Engineer: A phenylalanine on one of the target's strands sits among several hydrophobic binder side chains. The target is a Replication initiator A N-terminal domain-containing protein from Eubacteriales, and the design is an 84-residue minibinder.

Target: MEETKTSNRSSFPYYYGCEGEQFSFYRIPKLLMTSEHFRKLSTDAKVLYGLMLDRMSLSMKNHWLDDQGRVYIFFPVEEVMQILHCKSEKATKLLAELDSKKGIGLIERVRQGQGKPSIIYIKNFAGKELG

Starting binder: QLRRRLGRGLDGIERWLLIFILRSQRGARIARVFMRRMERELREEGFEVSFLLAGDFEEDDDEEDVSEEALERIFDRFVRVVNQ

Modelled complex:
């Protein structure tokens, strides 16, 4: 849950998860840090992947499924920049580290064309390999 | 005492990496104070927790700038996160 404005809210209680000016707080499976398979991923890429897994629960709640029933998410470069407090070059590098074409293959990015946001399929890192 | 406030979130807490994504120098100071305090308290209960601070902010351990209200608000959020 993210807050992009710093103005105070009045009359109703705030959602405290929106301390977006100071920090965000999350949890991810420790396996991303301890498994030899992920040794080559940068720390920031592991954090990004974990945040994508967290976002996936929202996608499942909203039934964002493609025509084959696969879960997808949206996670634009601008959001990576904001969450990790980095410039677009670094955000793009982190996405590439995770990507199926240029990186380890934990995500697959698919363009939708014509002003639509790209979708991301998240691959299951903890399960048996399919095949 | 932590058992009562954390409840079942304490079970399995060692399997998670607990991450602060830092967005400001003040946020980094708050997160570090909270992390050190929570690591100590959980160790006293027999748990070795793992925290990660992500973000390019310098270490600044000026604890005088961190109020108990800020720490308690973060603790309440911590409780909710570990019980998801």
């Amino acid at each position: 849950m993210e807050e992009t404005k710093t103005s105070n809210r009045s009359s109703f209680p705030y959602y405290y998860g929106c301390e977006g000016e100071q920090f965000s707080f999350y949890r991810i499976p420790k396996l991303l840090m301890t498994s030899e398979h992920f040794r080559k991923l940068s720390t920031d890429a592991k954090v990004l992947y974990g945040l994508m897994l967290d976002r996936m629960s929202l996608s499942m709640k909203n039934h964002w499924l493609d025509d084959q029933g696969r879960v997808y998410i949206f996670f634009p470069v601008e959001e990576v920049m904001q969450i990790l407090h980095c410039k677009s070059e670094k955000a793009t590098k982190l996405l590439a580290e995770l990507d199926s074409k240029k990186g380890i293959g934990l995500i697959e990015r698919v363009r939708q064309g014509q002003g639509k946001p790209s979708i991301i399929y998240i691959k299951n890192f903890a399960g048996k390999e399919l095949g | 005492q932590l058992r009562r406030r954390l409840g079942r979130g304490l079970d399995g807490i060692e399997r998670w990496l607990l991450i602060f994504i830092l967005r400001s120098q003040r946020g980094a100071r708050i997160a570090r104070v909270f992390m050190r305090r929570m690591e100590r308290e959980l160790r006293e209960e027999g748990f070795e927790v793992s925290f990660l601070l992500a973000g390019d902010f310098e270490e600044d351990d000026d604890e005088e700038d961190v109020s108990e209200e800020a720490l308690e608000r973060i603790f309440d959020r911590f409780v909710r996160v570990v019980n998801q």

Analyst: That is target F25, on the strand that pairs with the binder's first strand. All structures and binding effects here are computed, not measured. Each round mutates the reference, the best binder so far, and is compared with it.

Engineer: What does W16M/F20L do on that first strand?

Analyst: Binder W16 rests against target R27, I28 and P29, and binder F20 against target F23 and F25. The variant ranks lower. It has no reliably modelled placement; losing aromatic surface may hurt, but the mutations aren't separated.

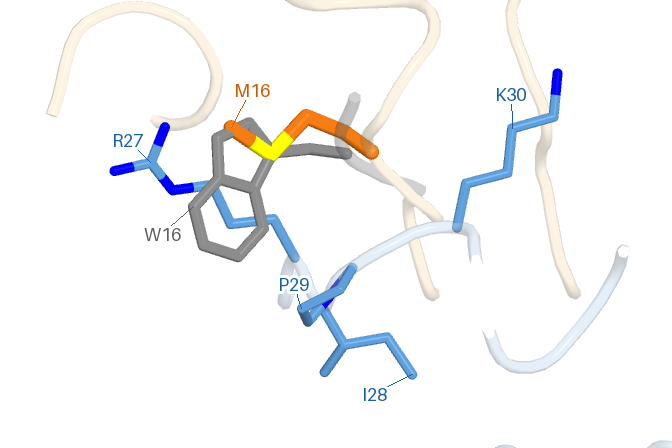
W16M beside target R27, I28, P29 and K30, with the old side chain gray, the new one orange and target residues blue. Only one of the repeated predictions is pictured each time, with dashes for its possible hydrogen bonds; the discussion ignores those that don't recur across predictions.

Engineer: And I19Y/R26Q?

Analyst: Binder I19 pairs with target Y26's backbone and touches target I28 and V47; binder R26, in helix 2, grazes target Q22. Predicted affinity is far lower. The binding geometry is uncertain, though tyrosine may be too large for this strand position.

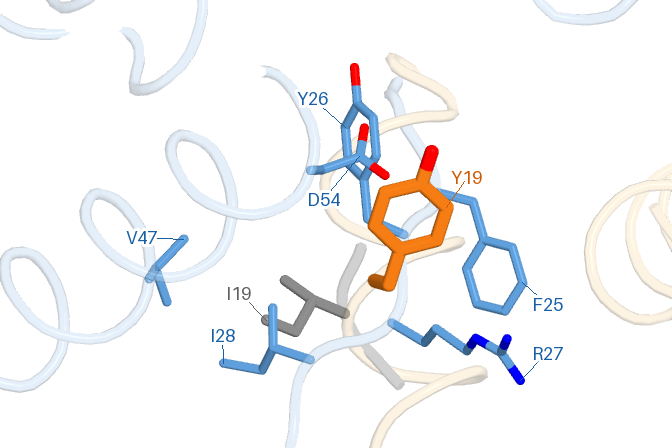
I19Y, overlaid on the earlier design's pose, near target Y26, I28 and V47.

Engineer: What about I19V alone?

Analyst: It changes the same isoleucine facing target I28 and V47, ranks higher and becomes the reference. Valine keeps those contacts and the backbone bond, while binder Q84 gains a hydrogen bond to target D54. A smaller branched residue probably fits more easily.

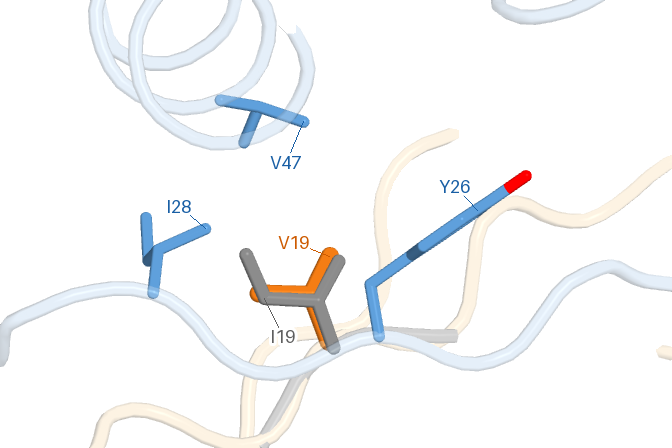
I19V with target Y26, I28 and V47.

Engineer: How does G27W/R77Y fare?

Analyst: Binder G27, in helix 2, skims target Q22 and F23. Binder R77, in helix 3, touches target F23 and hydrogen-bonds to its backbone. This pair ranks lower. No dependable complex emerges, so crowding by two large rings is only a guess.

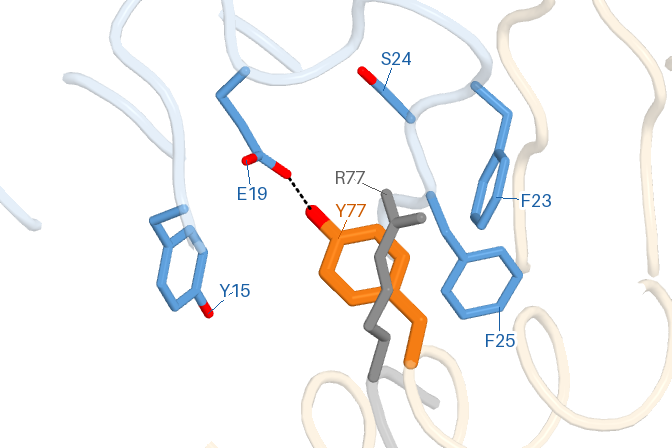
R77Y near target F23, S24 and F25.

Engineer: Back on the first strand, L17F/L18N?

Analyst: Binder L17 pairs with target I28's backbone and contacts target I28 and M33; binder L18 lies against target F25 and R27. Predicted affinity is lower, and the arrangement is unresolved. Phenylalanine may crowd its site, or asparagine may give up hydrophobic contact.

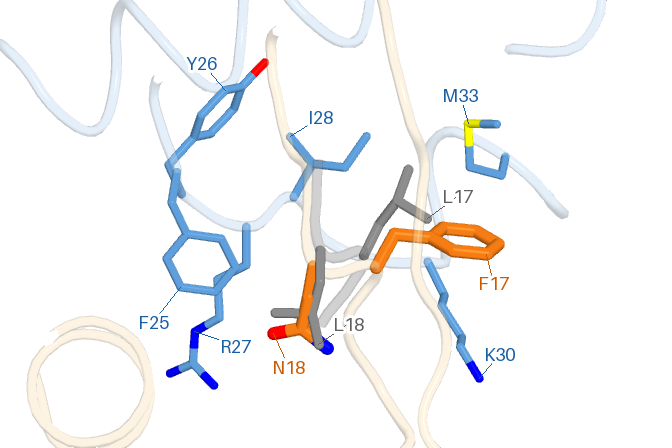
L17F/L18N with target F25, R27, I28 and M33.

Engineer: What happens with L18Y/A54Y?

Analyst: Binder L18 meets target F25 and R27, while binder loop residue A54 hardly reaches target D44. The variant ranks higher, and both mutations carry forward. Binder Y18 keeps the leucine's partners; binder Y54 hydrogen-bonds to target D44 and lies against target D44, V47 and L84. That added surface plausibly helps, though neither mutation is isolated.

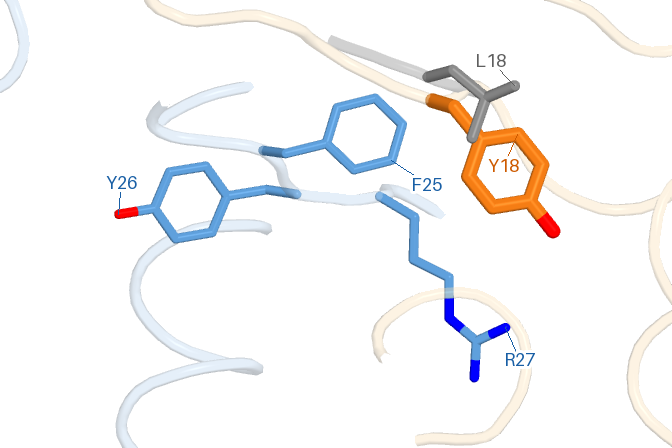
L18Y beside target F25, Y26 and R27.

Engineer: And L17I/Q84Y?

Analyst: Binder L17 touches target I28 and M33, and the binder's terminal Q84 bonds through its backbone to target R27. The ranking is about level, so the reference stays. The isoleucine adds contact with target K30 and the tyrosine with target S57, without evident benefit.

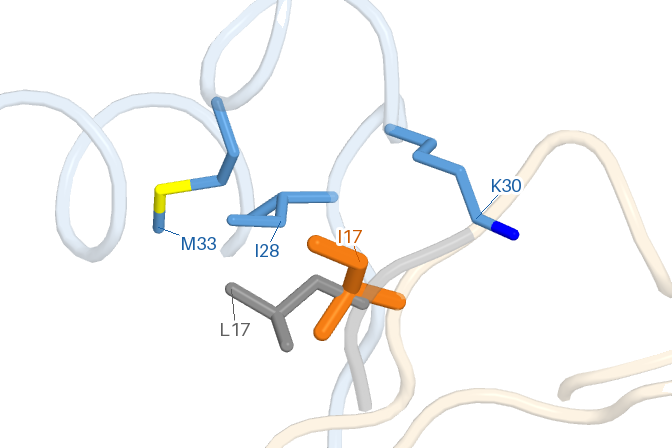
L17I with target I28, K30 and M33.

Engineer: What does G27Q/R77A do?

Analyst: Binder G27 now brushes target E21 and F23, and binder R77 still bonds to target F23's backbone. Predicted affinity is far higher, making this the reference. Binder Q27 hydrogen-bonds to target E21 and the backbone of target Q22, and both new residues touch target F23. Binder F34 also reaches target F25. Glutamine may secure the target loop while alanine makes room, but their shares are unknown.

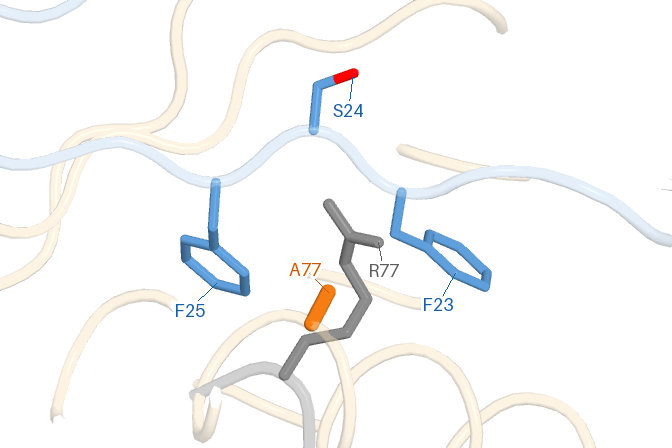
R77A beside target F23, S24 and F25.

Engineer: How about L17V/L22P?

Analyst: Binder L17 contacts target I28 and M33; binder loop residue L22 only grazes target H85. This ranks higher and takes over as reference. Binder V17 keeps the strand pairing and trades target M33 for target K30, while the proline stays peripheral. Elsewhere, binder M35 meets target F25. Valine's strand preference or a stiffer loop could explain the gain.

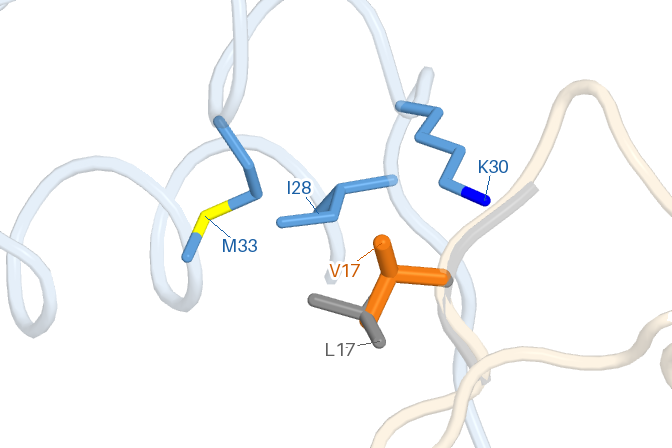
L17V with target I28, K30 and M33.

Engineer: What about I21Y?

Analyst: Binder I21, just past the first strand, pairs with target S24's backbone and leans on target Y26. The mutant ranks far lower. Tyrosine loses both interactions and meets target L84 and H85 instead, and binder R80 loses its salt bridge to target D54. The ring probably fits this site poorly.

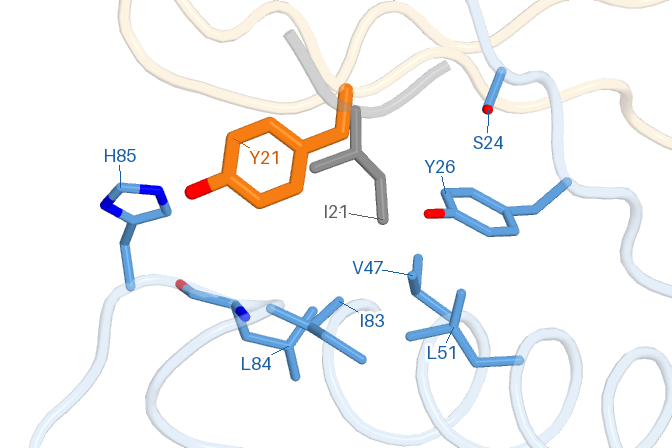
I21Y among target S24, Y26, L84 and H85.

Engineer: And R23S/V82Y?

Analyst: Binder loop residue R23 hydrogen-bonds to target Q22, and binder V82, in helix 3, to target R27 through its own backbone. Predicted affinity is essentially unchanged, and neither is kept. Serine has no stable partner, while tyrosine preserves the backbone bond. The arginine's bond seems dispensable.

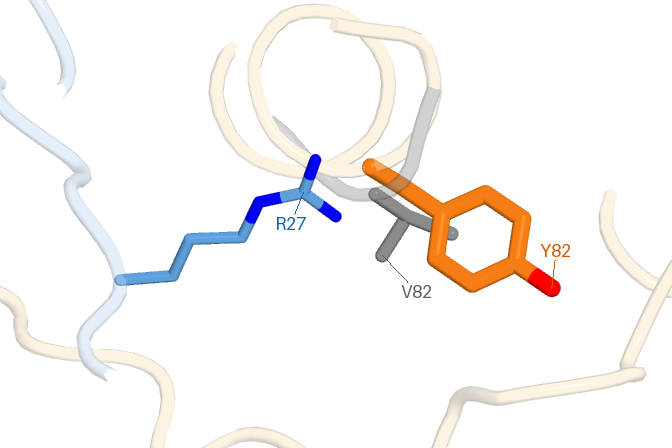
V82Y next to target R27.

Engineer: What comes of L52M/S67D?

Analyst: Binder L52, on the second strand, lightly touches target T43 and V47; binder loop residue S67 has no lasting target contact. The variant ranks alongside the reference, which stays. Methionine settles against target M33 and T43, and aspartate finds no partner. The extra packing apparently adds little.

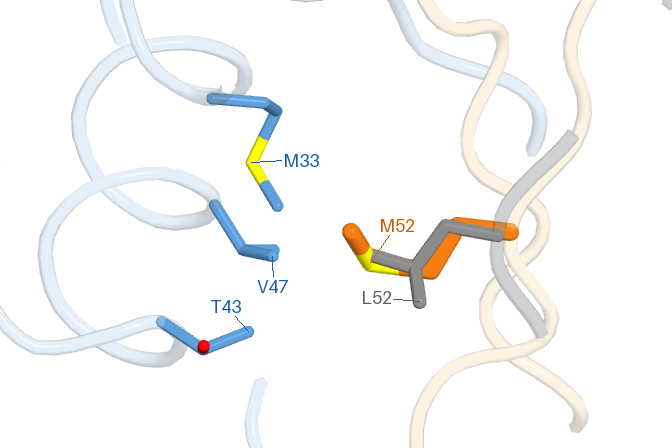
L52M near target M33, T43 and V47.

Engineer: How does Y54E/R73K do?

Analyst: Binder Y54 covers target D44, V47 and L84. Binder R73, in helix 3, contacts target E21 and F23, bonding to the former's backbone. Predicted affinity comes out lower. Glutamate gives up the ring's contacts and puts negative charge beside target D44, while lysine retains only target F23. Repulsion and lost packing are likely causes, though lysine may contribute.

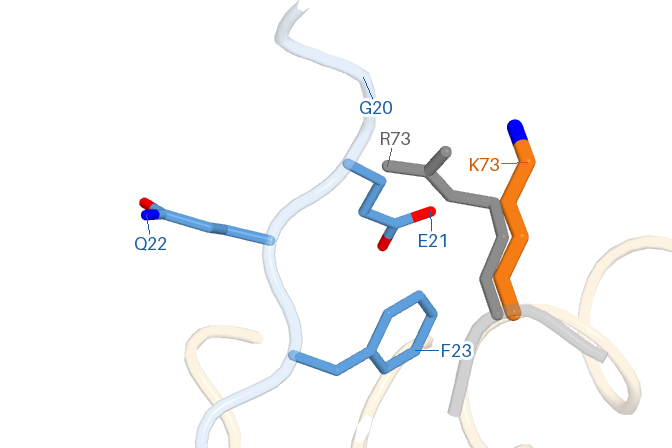
R73K with target G20, E21, Q22 and F23.

Engineer: And E14Q/R73E?

Analyst: Binder loop residue E14 skims target K30, and binder R73 has those same contacts with target E21 and F23. The ranking holds steady, as does the reference. Glutamine remains marginal, and glutamate keeps only target F23. The arginine looks replaceable, which points toward Y54E as the previous round's problem.

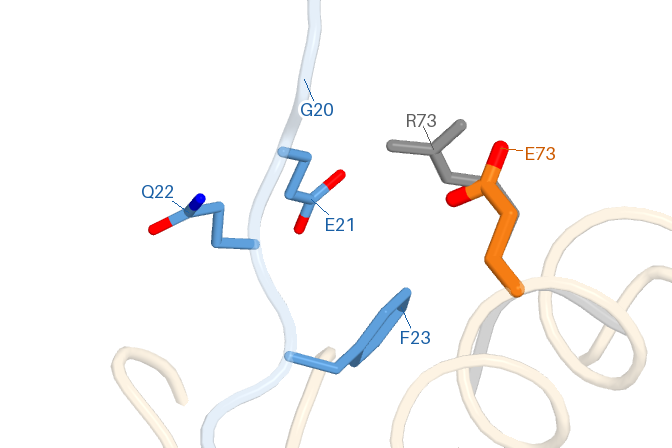
R73E with target G20, E21, Q22 and F23.

Engineer: What about E14A by itself?

Analyst: Binder E14 has just that glancing contact with target K30. Predicted affinity is about the same, so alanine isn't adopted. It is equally peripheral, although binder E48 gains a salt bridge to target K30. This side chain seems to matter little.

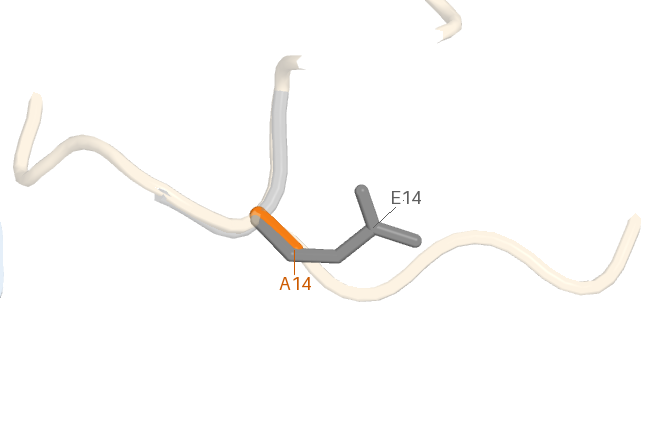
E14A, with no target residue near enough to draw.

Engineer: What does M35F/S50D do?

Analyst: Binder M35, in helix 2, touches target F25; binder S50, on the second strand, hydrogen-bonds to target K30. The pair ranks about even and isn't kept. Phenylalanine maintains the packing, and aspartate forms a salt bridge with target K30. The cost of shedding water may offset that attraction.

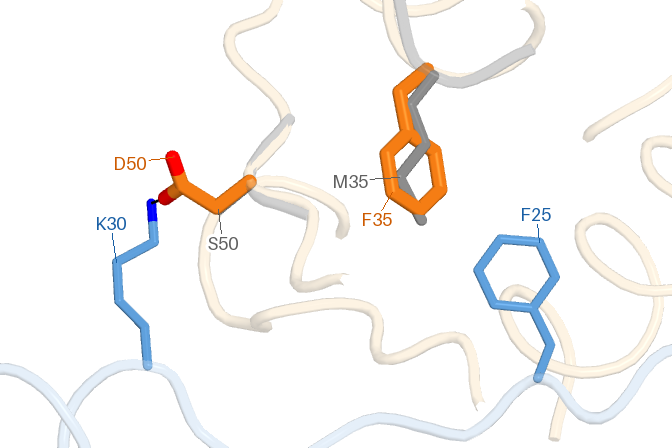
M35F/S50D beside target F25 and K30.

Engineer: And I21Y/R80K?

Analyst: Binder I21 engages target S24 and Y26. Binder R80, in helix 3, bonds to target F25's backbone and forms a salt bridge with target D54. Predicted affinity is far lower. Lysine makes no persistent contact, whereas tyrosine this time keeps the isoleucine's interactions and adds target V47 and L84. Those contacts don't explain a penalty, but I21Y alone also ranks far lower, so R80K needn't be responsible.

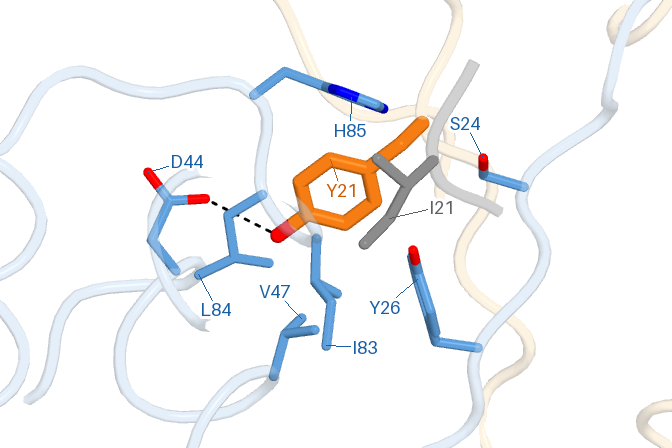
I21Y among target S24, Y26, V47 and L84.

Engineer: How about F51N/A70V?

Analyst: Binder F51, on the second strand, touches target F25, and binder A70, in helix 3, scarcely reaches target F23. There is no appreciable change in rank, and the reference stands. Asparagine loses the contact, while valine stays marginal. Other binder residues probably cover target F25 well enough.

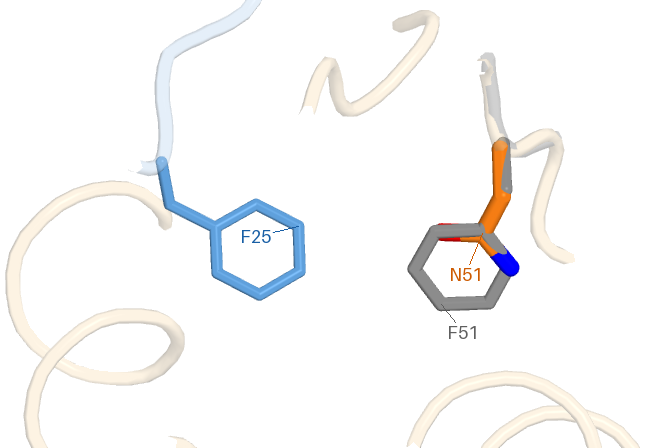
F51N beside target F25.

Engineer: Which design is best overall?

Analyst: The reference from round nine, carrying L17V/L18Y/I19V/L22P/G27Q/A54Y/R77A. It ranks far higher than the start, with a confidently modelled interface.

Its sequence: QLRRRLGRGLDGIERWVYVFIPRSQRQARIARVFMRRMERELREEGFEVSFLLYGDFEEDDDEEDVSEEALERIFDAFVRVVNQ

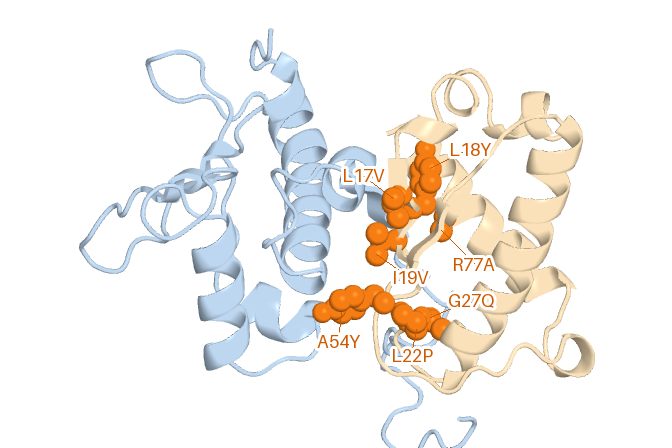
The whole final complex, with the target pale blue, the binder pale orange and side chains that differ from the start as orange spheres.

Engineer: So what does this target want from a binder?

Analyst: The predictions favor backbone pairing from binder R15, V17, V19 and I21 to target K30, I28, Y26 and S24. Compact branched side chains suit binder positions 17, 19 and 21, with single-mutation evidence for the last two. Aromatic binder residues W16, Y18 and F20 alternate with them, and the binder's helices help enclose target F23 and F25.

On evidence from paired mutations, the predictions also favor binder Q27 bonding to the loop at target E21 and Q22, a small residue at binder 77, and binder Y54 over target D44, V47 and L84. Binder positions 14, 23, 51 and 73 appear tolerant.

They disfavor tyrosine at binder 21 most clearly. Probably also worth avoiding in the binder are tyrosine at 19, large rings at 27 and 77 together, removing the rings at 16 and 20 together, and negative charge facing target D44.